# Substitutions in a minibinder against Nodulation protein N

The target is Nodulation protein N from the Rhizobium/Agrobacterium group: MRSNPWSEMEGRHLGLGRWHHITQSTVETYARLTYDEQYLHVDLLRATEKFGGTIVHGFYLLSLLPDAVFELTKPLQETHTYMFYGHDEVRVHFPVLTGSHVRYDLTVVKVTLLKPHMYRLDVDAKLEVQGRDRHAVTCRYLSVVSRN

The starting minibinder has 67 residues: QDLYVEQKDDGAFILYDKNGNIVATGPSSGVPADNASEEELRKFAKEGDMLRKQLADAIKAYREAHQ

The two are predicted to dock like this:
Amino acid sequence: MRSNPWSEMEGRHLGLGRWHHITQSTVETYARLTYDEQYLHVDLLRATEKFGGTIVHGFYLLSLLPDAVFELTKPLQETHTYMFYGHDEVRVHFPVLTGSHVRYDLTVVKVTLLKPHMYRLDVDAKLEVQGRDRHAVTCRYLSVVSRN
Amino acid sequence: QDLYVEQKDDGAFILYDKNGNIVATGPSSGVPADNASEEELRKFAKEGDMLRKQLADAIKAYREAHQ
């Protein structure tokens, strides 16, 4: 039990995840899956008139967090199971239009040993939108990671 | 409903009226490659913004012309 690669990540800026292109077709798929088919997500004519385009669900944007965490915690990701624990202080600062490219910027802020080979990982997350100079989403993303 | 919109994932659109007449189109610019550079992604974002504006402007012009 001398080394703990998770604890060594505490305070570390993990970096930037991959870009995701959010298309109308993926938003419509998400809308059907989650039963949130409000007009602002799926009615191109009406949403374009009111907002300049359709809007990506806030929860869809949050759902992209695991991909960024998995990418940025390799190779540990390959030998561990991640269980969602929670989000703290979620804010959506402005609506994200469909057609946008987005990615997360992640920093590990705390690592808590729960029991041997099981840790709580607290990550500050900031969603970047290409072409915008502010983050659309900020939160603290909480996972429990355990060795397979 | 007096207008209908079709739009592809790359932003290209067709706006048509209730009789099927084309009112406006916006050309396809394609989607960036999976390994696109930051510069390429900025260009795509700008083109997407332009297409969304073109569609919104076309809808507005149609409504002004047809009350």

The binder's helix spans the site. Its early turns meet target W19, H101, R103 and Q130, its middle crosses target L97 and T98, and its later turns rest on a target helix bearing L45, T48 and E49. The binder's first strand also touches that helix.

All structures and binding outcomes here are computed predictions, not measurements. Substitutions are always in the binder, and each mutant is compared with the baseline, the best design so far.

## F44P+L55K

Here is the call for F44P+L55K: predicted binding is sharply down. Binder F44 normally rests on target H101, and binder L55 on target T48, but the mutant has no reliable placement. Proline may distort the helix, and lysine may bring charge into a packed spot.

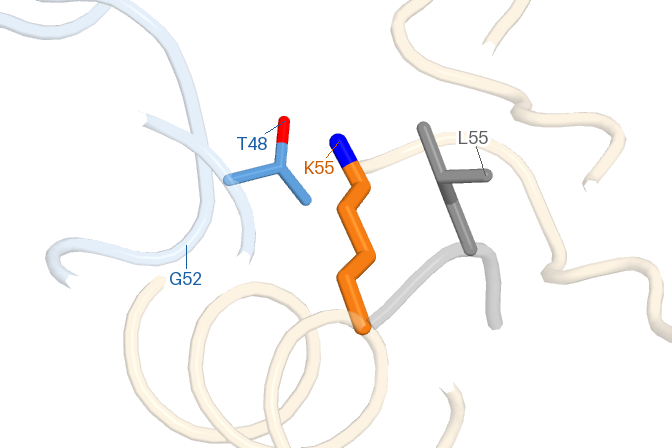
L55K beside target T48 and G52, with the old side chain gray, the new one orange and target residues blue. The close-ups each come from a single predicted structure, whose polar contacts are dashed; some don't hold up in repeat predictions, and the text doesn't count them.

## E38L+A45H

Predicted affinity following E38L+A45H turns out far lower, with no dependable bound structure. Leucine cannot reproduce binder E38's salt bridge to target R103 or its hydrogen bond to target W19. Histidine may also crowd target Q130, where the small binder A45 fits.

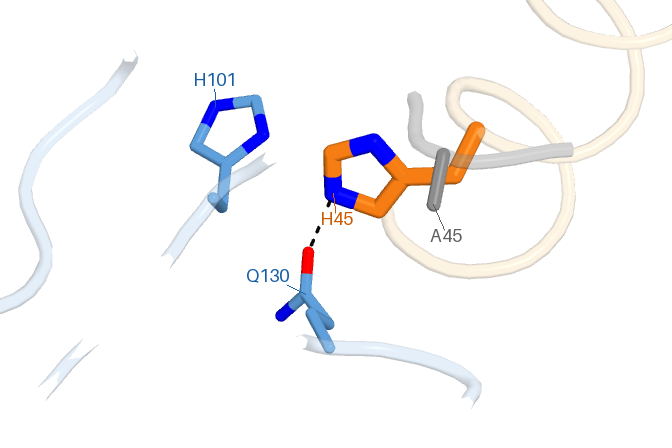
A45H beside target H101 and Q130.

## Y4K+A56R

In the Y4K+A56R mutant, the modelled interaction is greatly strengthened. Binder A56 only grazes target T48, whereas arginine hydrogen-bonds to the backbone of target T48, E49 and K50 and lies against T48 and G52. Binder strand position 4 has no lasting contact either way, so arginine is the likelier contributor, though it is not tested alone. This mutant becomes the baseline.

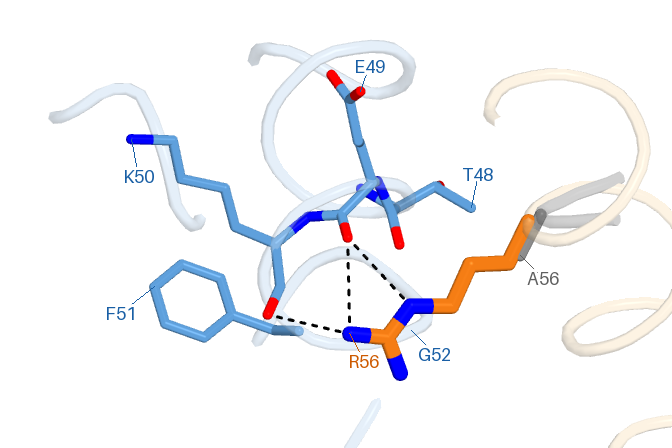
A56R beside target residues T48 through G52.

## D9Q+R56Y

Under D9Q+R56Y, predicted binding is far worse, and no convincing complex forms. In the baseline, binder loop residue D9 touches target T23. Glutamine removes its charge, while tyrosine probably cannot reproduce the spread of hydrogen bonds that R56 donates to the target backbone.

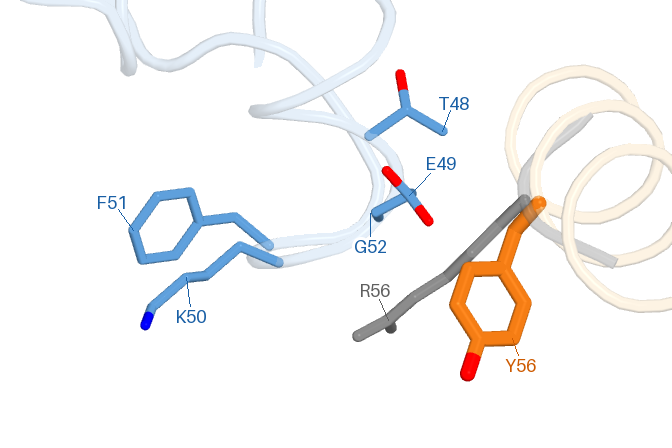
R56Y beside target residues T48 through G52.

## R42Y+I59K

The call for R42Y+I59K is that predicted binding is steeply down, with the binder's placement uncertain. Binder R42 only brushes target Q130, but binder I59 nestles among target L45, T48 and E49. Putting a charge in that packed position is a plausible cost.

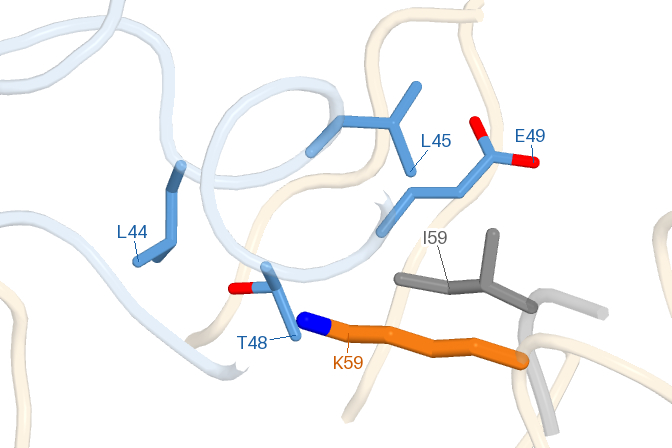
I59K, overlaid on the baseline pose, beside target L44, L45, T48 and E49.

## L3V+L55S

Computed affinity following L3V+L55S turns out much lower, with no trustworthy pose. Binder L3 leans on target L45, and binder L55 on target T48. Both replacements are shorter, which may leave the target helix with too little nonpolar surface to pack against.

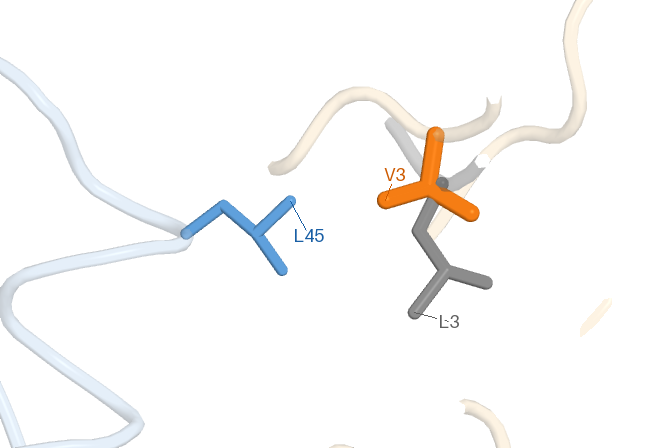
L3V beside target L45.

## D9E+A12S

In the D9E+A12S mutant, the predicted interaction is strengthened. The longer binder E9 keeps the negative charge and the contact with target T23, while binder strand position 12 still makes no steady contact. Elsewhere, binder K60 now meets target E49, but the local contacts do not explain the gain. Both substitutions join the baseline.

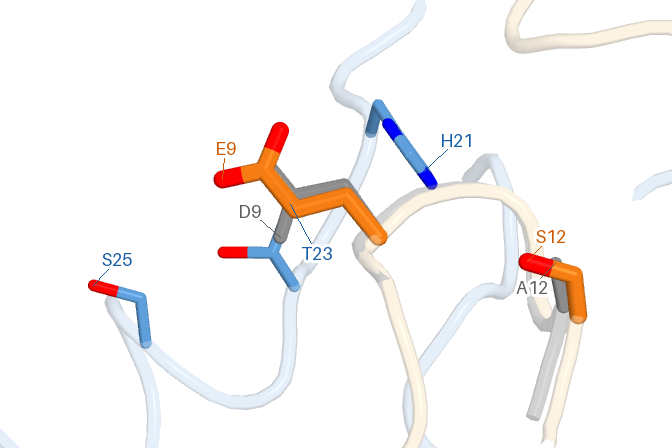
D9E+A12S with target H21, T23 and S25.

## L41I+F44Y

Under L41I+F44Y, modelled binding is worse. Binder I41 retains target W19 and H101 but loses Q130. Binder F44 lies against target H21 and H101, whereas tyrosine only skims H101. Despite new contacts elsewhere, even these conservative changes seem to loosen a shape-sensitive fit.

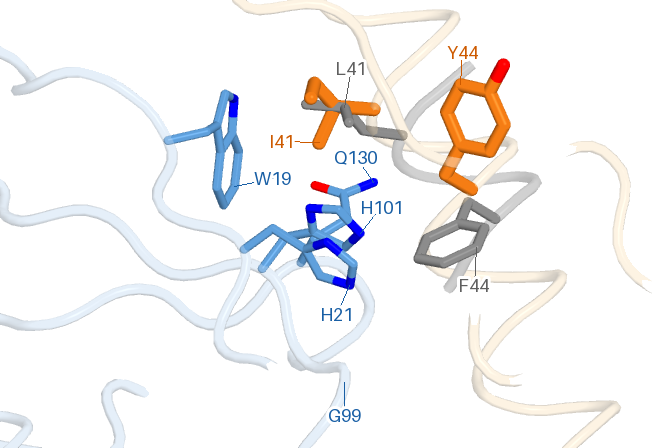
L41I+F44Y beside target W19, H21, H101 and Q130.

## L15I+L41F

For L15I+L41F, the call is that predicted binding is far down, and no reliable complex emerges. Binder L15, on the second strand, hardly reaches target L45. Binder L41 sits among target W19, H101 and Q130, where a rigid phenyl ring may be too bulky.

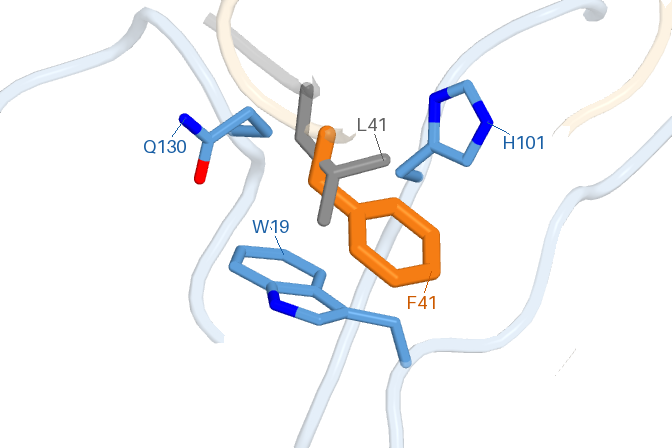
L41F beside target W19, H101 and Q130.

## G11M+P27K

Predicted affinity following G11M+P27K turns out higher. Binder G11, on the second strand, has no steady contact, while methionine lightly touches target T98 and G99. Binder loop position 27 remains without a steady partner. So faint a contact leaves the gain largely unexplained. The pair is carried into the baseline.

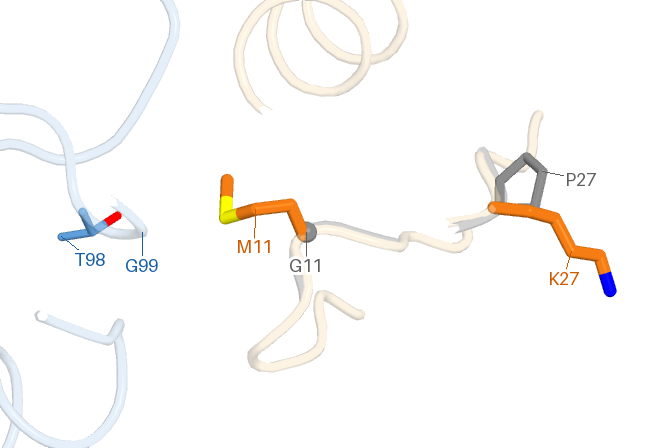
G11M+P27K with target T98 and G99.

## R52Y+R63L

In the R52Y+R63L mutant, the computed interaction is severely weakened, leaving no credible pose. Binder R52 lies on target L97 and hydrogen-bonds to the backbone of target T98, while binder R63 forms a salt bridge with target E49. Removing these arginines probably costs more than relieving any repulsion between binder R52 and target R132 returns.

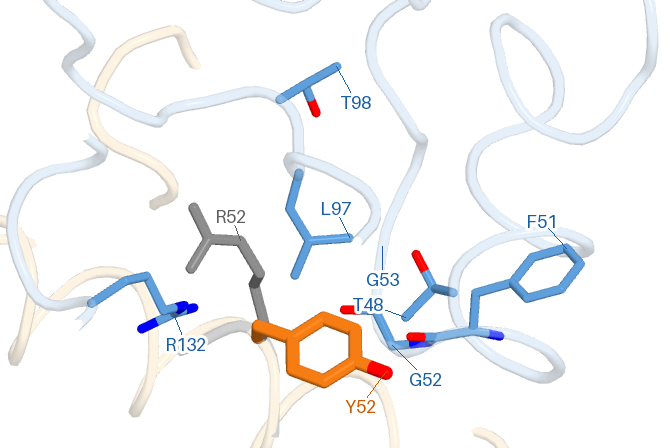
R52Y, overlaid on the baseline pose, near target L97, T98 and R132.

## R56I+I59L

Under R56I+I59L, predicted binding is worse. Binder I56 still touches target T48 and G52, but its side chain cannot donate arginine's hydrogen bonds. Binder L59 keeps target L45 and E49 while losing T48. Lost backbone bonding and altered packing may both contribute.

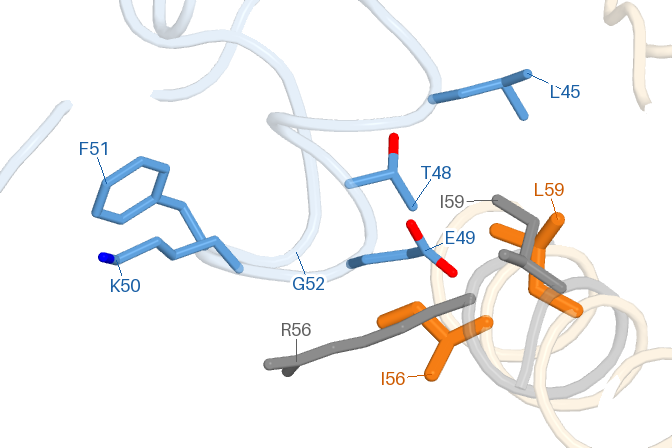
R56I+I59L beside target L45 and T48 through G52.

## L15W+L41S

Here is the call for L15W+L41S: expected binding is sharply down, with no well-defined placement. Serine is probably too small and polar to replace binder L41 against target W19, H101 and Q130. Tryptophan also adds bulk where binder L15 just grazes target L45.

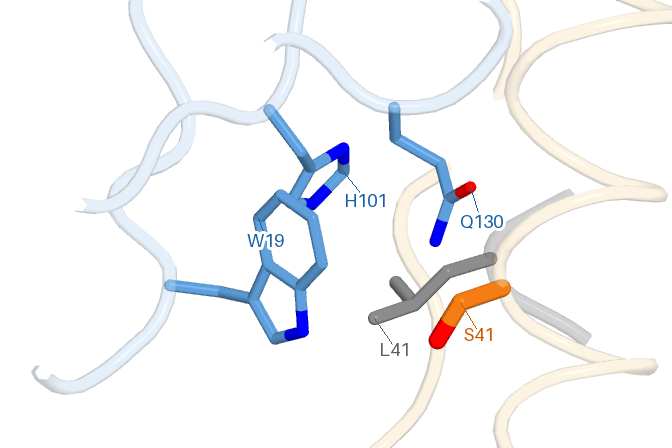
L41S, overlaid on the baseline pose, beside target W19, H101 and Q130.

## E38R+F44L

Modelled affinity following E38R+F44L turns out far lower. Binder R38 gains a salt bridge to target E128, but loses the hydrogen bonds to target W19 and Q130 and now faces target R103 with a like charge. Binder L44 gives up the packing on target H21 and H101. The new ion pair apparently cannot offset these losses.

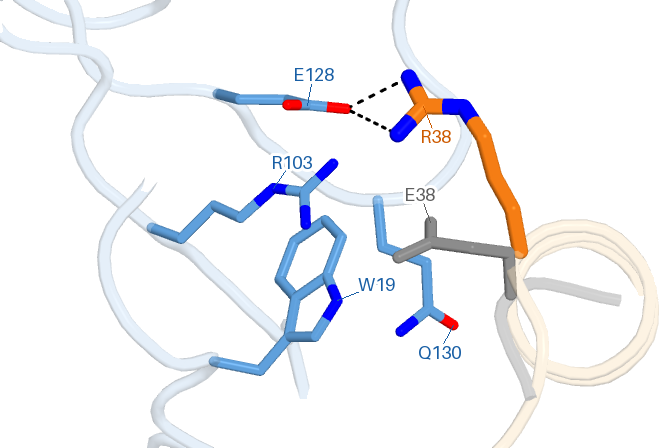
E38R beside target W19, R103, E128 and Q130.

## R42N+D49Q

In the R42N+D49Q mutant, the predicted interaction is weakened. Binder position 42 stays marginal near target Q130. Binder D49 forms a salt bridge with target R132, whereas neutral glutamine only brushes target G131 and R132. The missing charge pair is a likely cause, although hydrogen bonds elsewhere also lapse.

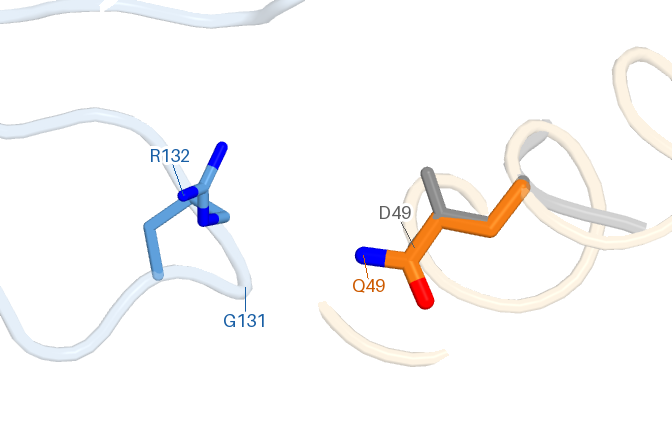
D49Q beside target G131 and R132.

## L3Y+L55K

Under L3Y+L55K, computed binding is much worse. Binder Y3 still meets target L45, and binder K55 still meets target T48, though binder K60 leaves target E49. These contacts do not explain so large a drop. Lysine may be costly to shield from water here, but its effect is not isolated.

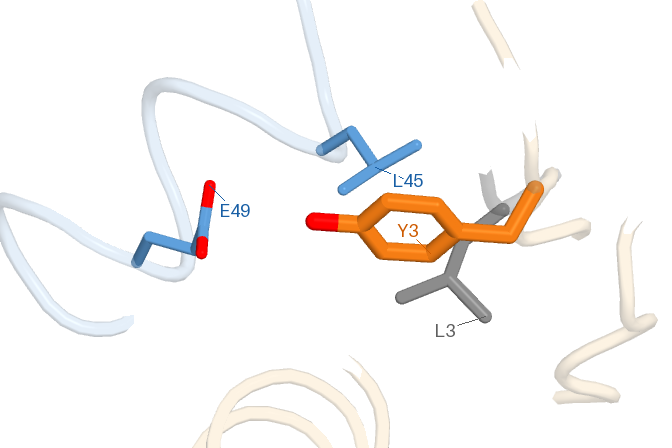
L3Y beside target L45 and E49.

## What the target wants

The best design carries Y4K+D9E+G11M+A12S+P27K+A56R and is predicted to bind far better than the start: QDLKVEQKEDMSFILYDKNGNIVATGKSSGVPADNASEEELRKFAKEGDMLRKQLRDAIKAYREAHQ

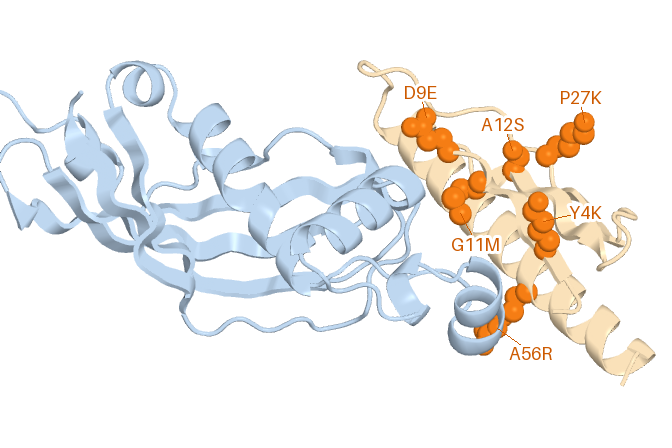
The final complex, with the target pale blue, the binder pale orange and side chains that differ from the start as orange spheres.

Because substitutions come in pairs, preferences at single positions are inferences. Around the target helix, the predictions favor arginine at binder position 56, donating hydrogen bonds to the backbone of target T48, E49 and K50. They also favor aliphatic binder L3, L55 and I59 against target L45 and T48, with binder R63 opposite target E49.

Across the rest of the site, they favor acidic binder E38 and D49 facing target R103 and R132, and binder R52 reaching the backbone of target T98. The patch around target W19, H21, H101 and Q130 appears to suit leucine at binder position 41, phenylalanine at 44 and a small residue at 45.

The predictions argue against proline within the binder helix, lysine at its packed positions 55 and 59, reshaping binder L41, and removing or reversing the charges that pair with the target.